# Changes at the interface between a minibinder and a rhodanese domain

The target is a rhodanese domain-containing protein from Aphidomorpha.

Target sequence: MIMSVYENVDYDCLLAKMDRKSFVIDVRECHELAATGSLPNSINIPLGELENDLNLPTDVFKEKYKVPKPDKENDEIVFSCARGNRSRRAAEIAFKLDYKKLYNYTGGWIEWSVKYPST

Starting binder sequence: QSYVEELKELLKNMPPYRNAMLTAAEAAAKYNGTVYIKDGDLYVKANGKIYVYDTPPGISEEEFLKLLQKTVEEGKKEYKKQQ

Predicted structure:
């Protein structure tokens, strides 16, 4: 039996996880978020920096991102990008780093911007 | 007409992708970097960093990469003139 690396989540599941204060990591490049906006309470870690930054000491991570570093065993992490491809790779990276509760928002910013009112 | 303008025209109906690709091409040109496609994503190696973008949907990856590479090389020549 092949164990799942991550779970795909839709828009409604993402909203529920945000309600529960799950980590939401947007792996787009920073200028993409500057141009479009970002998901509420998300942090931005570009895909090319993700492996290094998840390996930072917890105090260094917190200083850089202004939130605690996710706990590998207990914290849920939802990855997001524009359309679900980069965020899938992000979930695979985190899986290789032994993060246990991994999710991929498949709709990405493209879906979010259509379904969630811009305000 | 320059390759930058050709890139803008190719992506004229996809502003988020056009904006991202122009930024990527500028960075690669400015820092004498390279662009390539791996597993359907666009990689930009520049300034000691690797940046990752979606490729524009509905466009041949081969055709797009050719144009993007020409755009980057054109930009590198322009930056050399400013040195």
């Amino acid at each position: 039996m092949i164990m799942s690396v991550y779970e795909n989540v839709d828009y409604d599941c993402l909203l529920a996880k945000m309600d529960r204060k799950s980590f939401v990591i947007d792996v787009r490049e920073c200028h993409e978020l500057a141009a479009t906006g970002s998901l509420p309470n998300s942090i931005n870690i570009p895909l090319g920096e993700l492996e290094n930054d998840l390996n930072l000491p917890t105090d260094v991570f917190k200083e850089k991102y202004k939130v605690p570093k996710p706990d590998k065993e207990n914290d849920e992490i939802v990855f997001s990008c524009a359309r679900g491809n980069r965020s899938r790779r992000a979930a695979e990276i985190a899986f290789k780093l032994d993060y246990k509760k991994l999710y991929n928002y498949t709709g990405g910013w493209i879906e979010w911007s259509v379904k969630y009112p811009s305000t | 007409q320059s390759y930058v303008e050709e890139l803008k025209e190719l992506l004229k109906n996809m502003p988020p992708y056009r904006n991202a690709m122009l930024t990527a091409a500028e960075a690669a040109a400015k820092y004498n970097g390279t662009v390539y496609i791996k597993d359907g994503d666009l990689y930009v190696k520049a300034n000691g960093k690797i940046y990752v973008y979606d490729t524009p949907p509905g466009i041949s990856e081969e055709e797009f990469l050719k144009l993007l590479q020409k755009t980057v090389e054109e930009g590198k020549k322009e930056y050399k003139k400013q040195q």

All structures and effects on binding described here come from computation, not from measurement.

## The binder's second and third strands

What does Y43I do in the binder's second strand? The mutant ranks worse than the starting design, which remains the running best. Tyr43 only grazes the target's Arg89, yet with isoleucine the complex cannot be modelled reliably. So light a contact hardly explains the result; the ring may help support the binder's own fold.

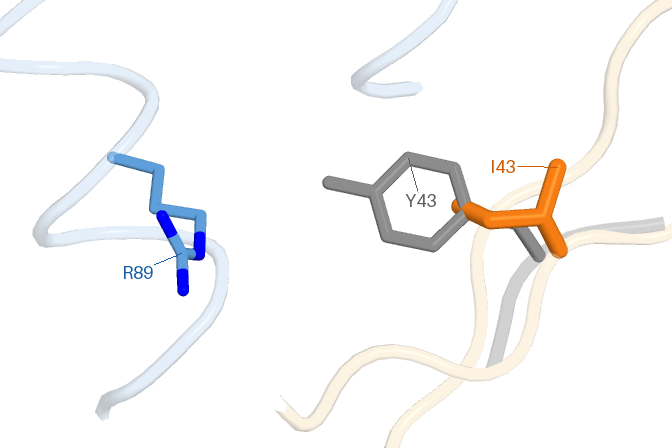
Y43I beside target Arg89, with the old side chain in gray, the new one in orange and the target's residues in blue. Throughout, dashed lines are the polar contacts of just the one model drawn; a bond that most other predictions lack is treated as absent in the text.

How does V52I, in the third strand, compare? Predicted affinity increases, and the change is carried forward. Valine and isoleucine both make backbone hydrogen bonds to the target's Glu29 and Arg86 and rest against its Leu47 and Arg86. Since the partners are the same, the extra carbon may simply fill the space more snugly.

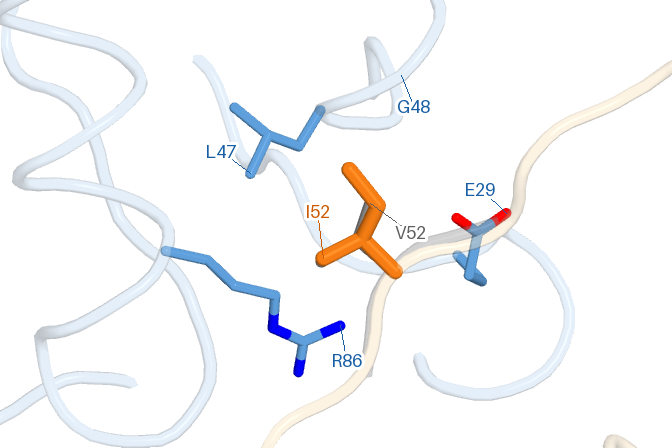
V52I with target Glu29, Leu47, Gly48 and Arg86.

What happens with Y51R, one position earlier? The ranking is essentially unchanged, so Tyr51 stays. The tyrosine lies against the target's Glu29, and arginine keeps that contact while adding a salt bridge. The charge pair may only just repay the cost of shedding water and ordering a flexible side chain.

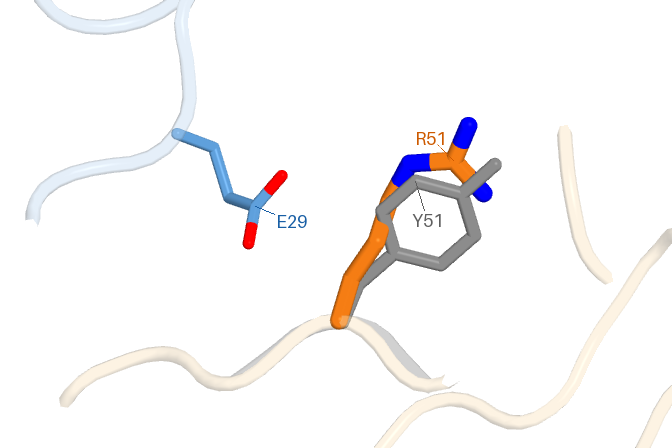
Y51R next to target Glu29.

What if I52A shortens the side chain at position 52? The modelled interaction gets much weaker, and Ile52 is retained. Isoleucine sits against the target's Leu47 and Arg86, whereas the alanine mutant has no dependable placement. Alanine could in principle make the same backbone hydrogen bonds, which suggests that they need nonpolar bulk alongside them.

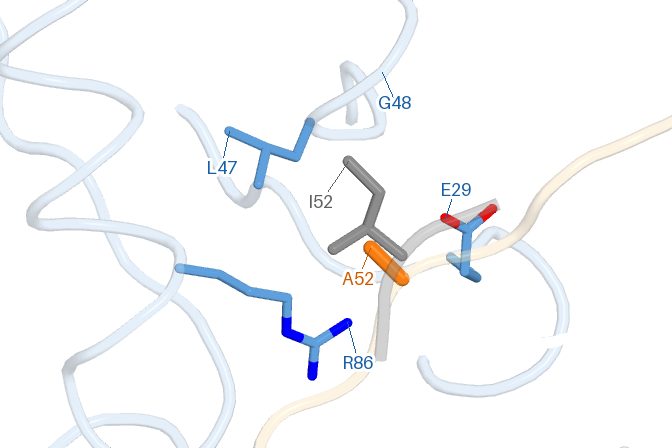
I52A with target Glu29, Leu47, Gly48 and Arg86.

## The second helix and the loop after the third strand

Where does P16Y, in the binder's second helix, land? It ranks far better and becomes the running best. Pro16 has no lasting contact with the target. Tyr16 hydrogen-bonds to the target's Arg28 and Glu32 and nestles against Thr36, Ala82, Trp109 and Ile110. Tyrosine seems to suit this mixed site by offering a ring to the nonpolar surfaces and a hydroxyl to the charged groups.

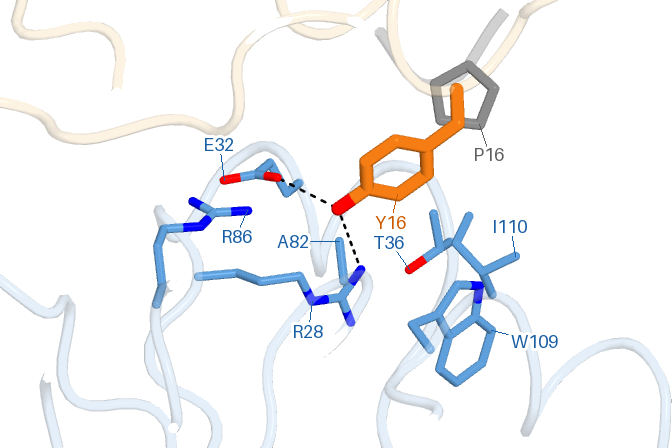
P16Y among target Arg28, Glu32, Thr36, Ala82, Trp109 and Ile110.

What comes of T55W, in the loop after the third strand? Predicted affinity decreases, and the change is dropped. Both residues hydrogen-bond through the backbone to the target's Arg83, but in the mutant the binder's Asp54 stops packing against that arginine. The large ring finds no new partner and may disturb its neighbour.

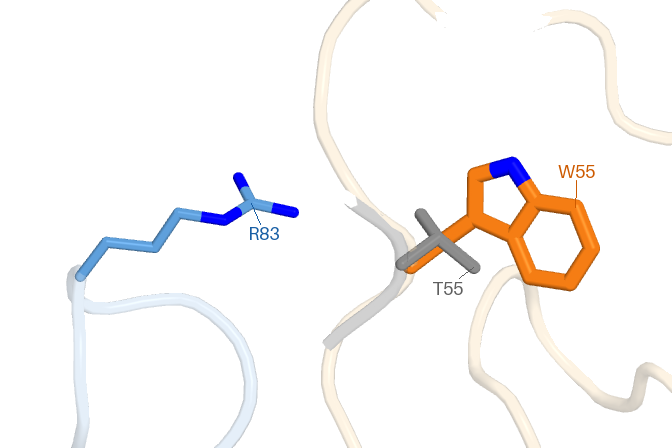
T55W beside target Arg83.

## The third strand and nearby loops

How does the binder respond to Y53S? This mutant ranks far worse and is set aside. Tyr53 lies across the target's Glu29, His31 and Glu32 and hydrogen-bonds to His31. Serine merely brushes Glu29, Glu32 and Arg86, and binder Asp54 loses its packing against target Arg83. A hydroxyl on so short a side chain apparently cannot stand in for tyrosine.

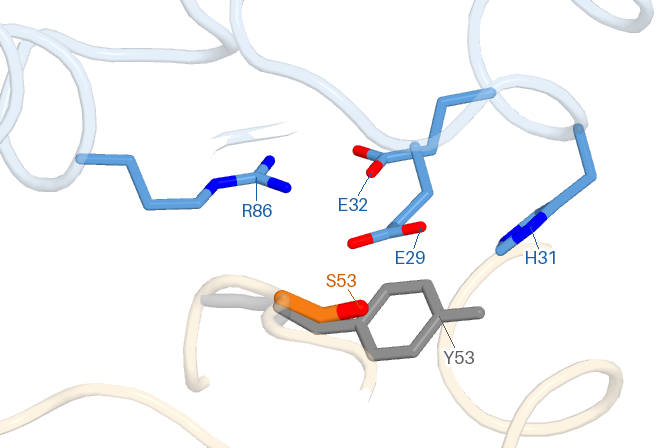
Y53S with target Glu29, His31, Glu32 and Arg86.

And Y53N, at the same position? The modelled interaction gets much weaker than in the running best, so Tyr53 remains. Asparagine only skims the target's Glu29, His31, Glu32 and Arg86, and the hydrogen bond to His31 is gone. Its amide probably lacks the reach and broad face of the tyrosine.

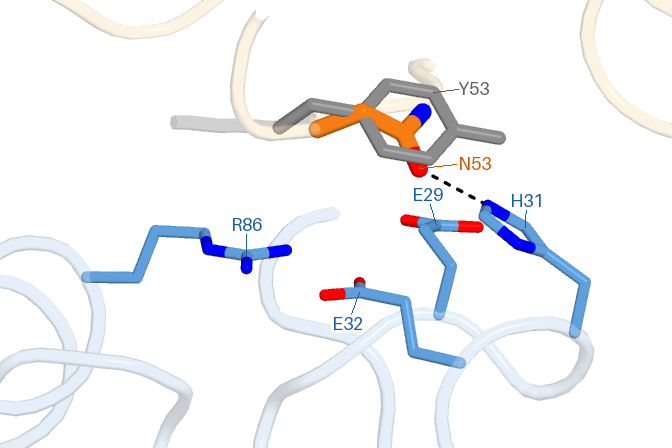
Y53N with target Glu29, His31, Glu32 and Arg86.

What is the effect of D39N, which removes a charge from a binder loop? Predicted affinity holds about level, and Asp39 is kept. Either residue makes a backbone hydrogen bond to the target's Arg89, which requires no side-chain charge. A salt bridge between binder Lys49 and target Glu49 disappears without evident net cost.

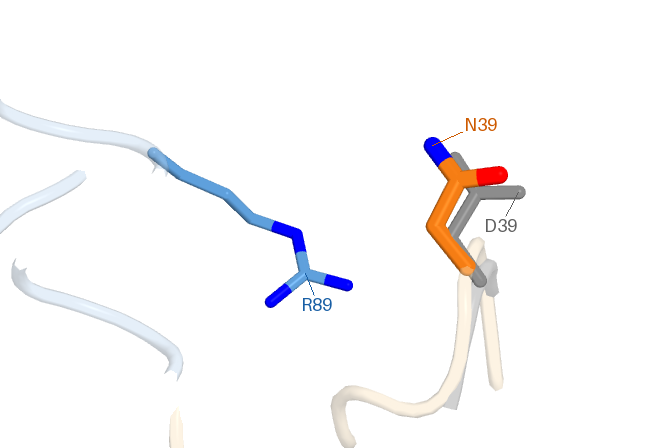
D39N beside target Arg89.

How does D54P fare, just past the third strand? It ranks far worse and is not adopted. Asp54 leans on the target's Arg83 and forms salt bridges with Arg83 and Arg86, while proline only rests against Arg86. Elsewhere, binder Tyr16 gains packing with target Glu32, and binder Asp39 gains a backbone hydrogen bond to Asn85 and a salt bridge with Arg89. These additions seem unable to offset the missing charge, and proline may also strain the loop.

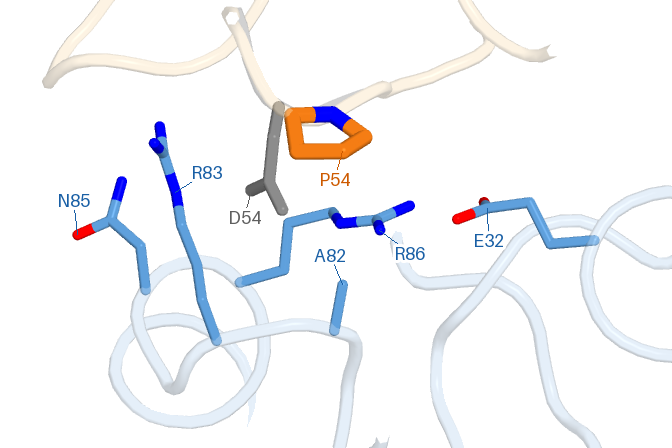
D54P with target Glu32, Ala82, Arg83, Asn85 and Arg86.

## Around the target's His31 and Glu32

What does A27I do in the second helix? The modelled interaction gets stronger, and the change joins V52I and P16Y in the running best. Ala27 makes no consistent contact, and Ile27 just reaches the target's His31. That touch explains little; the larger side chain might also steady the helix within the binder.

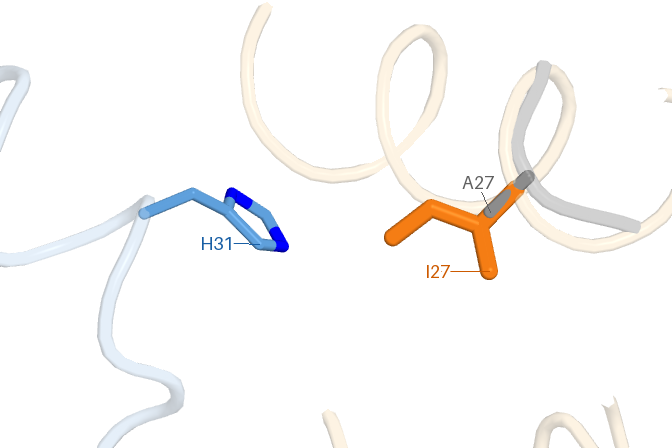
A27I near target His31.

What about Y53H, which trades one ring for another? Predicted affinity decreases sharply, and tyrosine keeps its place. Histidine packs against and hydrogen-bonds to the target's Glu32 and Arg86, but gives up tyrosine's contacts with Glu29 and His31. At target Arg83, binder Tyr17 gains packing while Asp54 loses it. Together with serine and asparagine, this suggests that close contact with Glu29 and His31 matters more than hydrogen bonding in general.

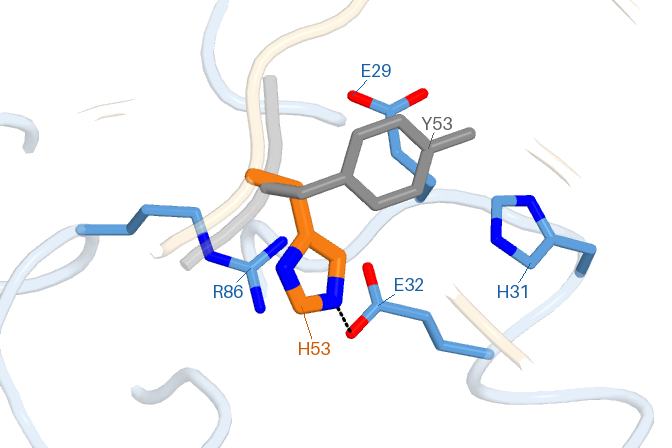
Y53H with target Glu29, His31, Glu32 and Arg86.

What follows when Y16F removes a hydroxyl? The mutant ranks far worse, so Tyr16 stays. Phenylalanine still meets the target's Thr36 and Ala82, but the hydrogen bonds to Arg28 and Glu32 vanish, as does the packing against Trp109. The hydroxyl is the only chemical difference, so it probably both supplies polar bonds and seats the ring.

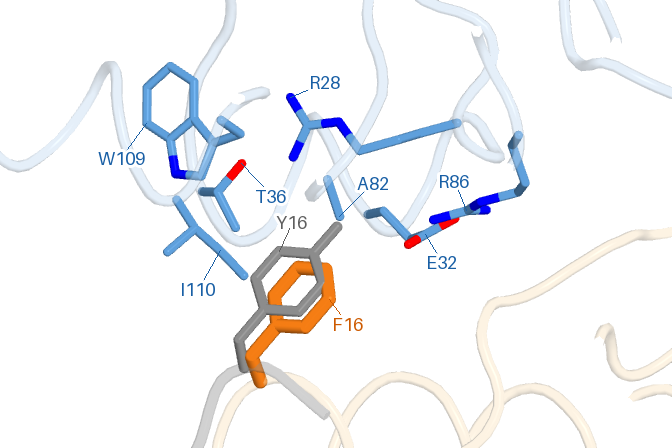
Y16F among target Arg28, Glu32, Thr36, Ala82 and Trp109.

How does Y53P affect the third strand? The modelled interaction becomes far weaker, and the running best stands. Where tyrosine covers the target's Glu29, His31 and Glu32, the proline mutant yields no trustworthy arrangement. Proline lacks both the aromatic ring and a backbone NH, so it may distort the strand as well as strip away contacts.

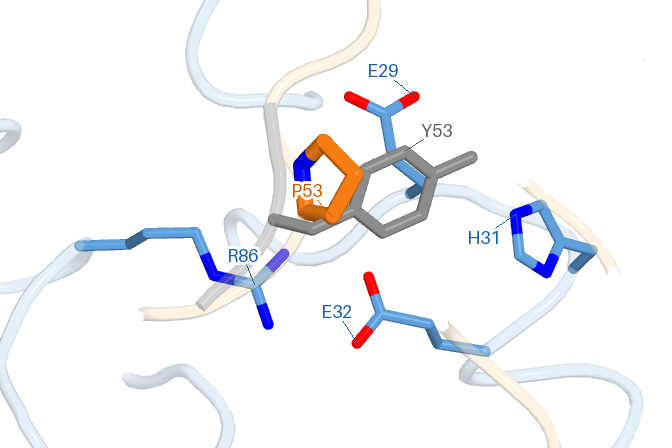
Y53P laid onto the earlier design's pose, with target Glu29, His31, Glu32 and Arg86.

## Positions facing the target's arginines

What does D39L bring to its loop? Predicted affinity decreases greatly, and Asp39 remains. The aspartate makes a backbone hydrogen bond to the target's Arg89; with leucine, the binder's position is too uncertain to read contacts. Because asparagine is tolerated, lost charge alone is an unlikely cause. The loop may need a small polar residue to hold its shape.

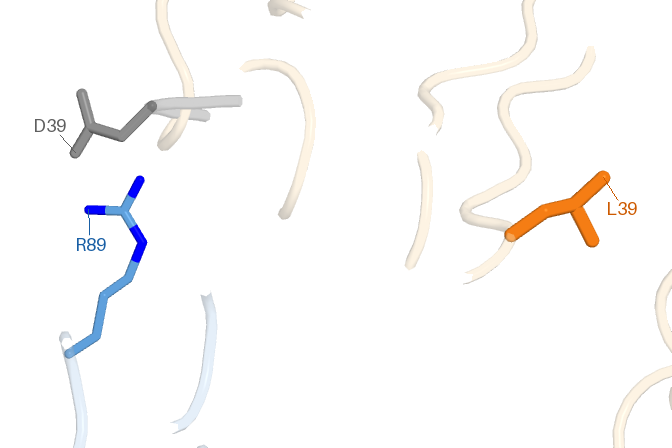
D39L laid onto the earlier design's pose, beside target Arg89.

What happens when Y16P restores the starting residue? The design ranks far worse, and the change is discarded. Tyrosine's hydrogen bonds to target Arg28 and Glu32 and its packing against Thr36, Ala82 and Trp109 give way to no stable contact at all. This mirrors P16Y, now with Ile27 present in the binder.

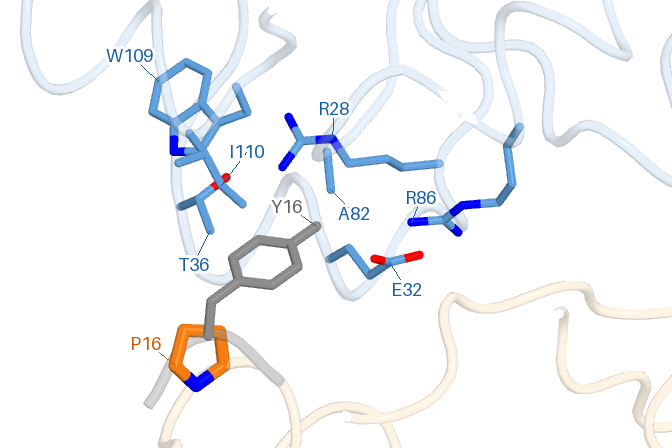
Y16P among target Arg28, Glu32, Thr36, Ala82 and Trp109.

Where does D54L rank? Far worse than the running best, which keeps Asp54. Leucine cannot reproduce the salt bridges to the target's Arg83 and Arg86, and no convincing complex emerges. As leucine lacks proline's backbone restriction, the missing negative charge is the simplest reading of both mutants.

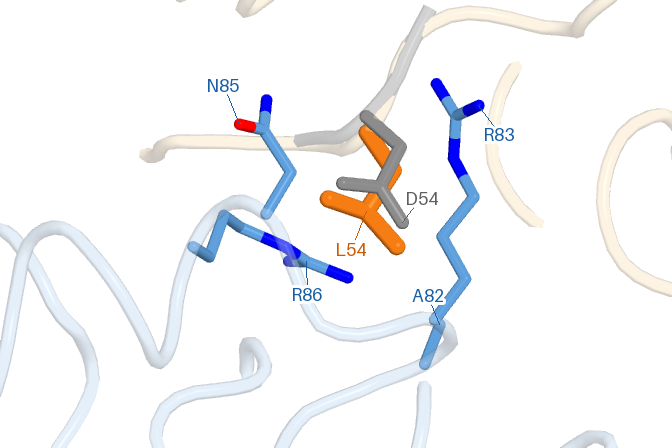
D54L laid onto the earlier design's pose, with target Ala82, Arg83, Asn85 and Arg86.

## The whole interface

Which design ranks best overall? The one carrying P16Y/A27I/V52I, which ranks far better than the start and has a confidently predicted interface.

Its sequence: QSYVEELKELLKNMPYYRNAMLTAAEIAAKYNGTVYIKDGDLYVKANGKIYIYDTPPGISEEEFLKLLQKTVEEGKKEYKKQQ

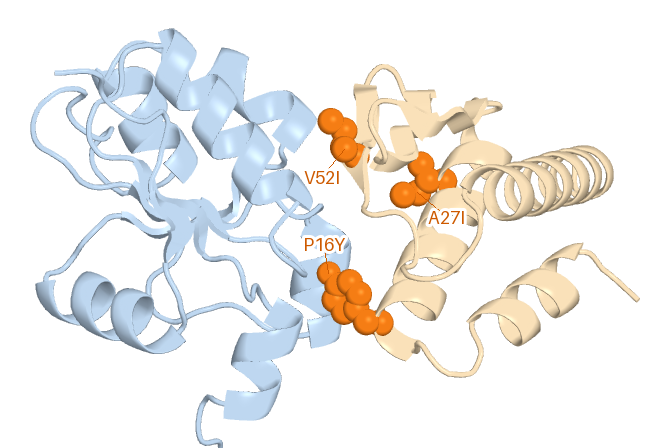
The final complex, with the target in pale blue, the binder in pale orange and the side chains of P16Y/A27I/V52I as orange spheres.

What does this target want from a binder? The predictions favor an interface carried by binder positions 16, 52, 53 and 54. Position 16 calls for tyrosine, which bonds to the target's Arg28 and Glu32 while lying against Thr36, Ala82 and Trp109. Position 52 suits a bulky nonpolar side chain against target Leu47, with isoleucine ahead of valine. Position 53 favors tyrosine across target Glu29, His31 and Glu32, and position 54 an aspartate paired with target Arg83 and Arg86. In supporting roles, the binder does better with isoleucine than alanine at 27 and with tyrosine than isoleucine at 43, and it accepts aspartate or asparagine at 39 and tyrosine or arginine at 51.

The predictions argue against removing the hydroxyl at 16, shrinking 52 or 53, putting proline at 16, 53 or 54, and placing leucine at 39 or 54 or tryptophan at 55. They favor keeping the central contacts intact over trading them for new hydrogen bonds or salt bridges elsewhere.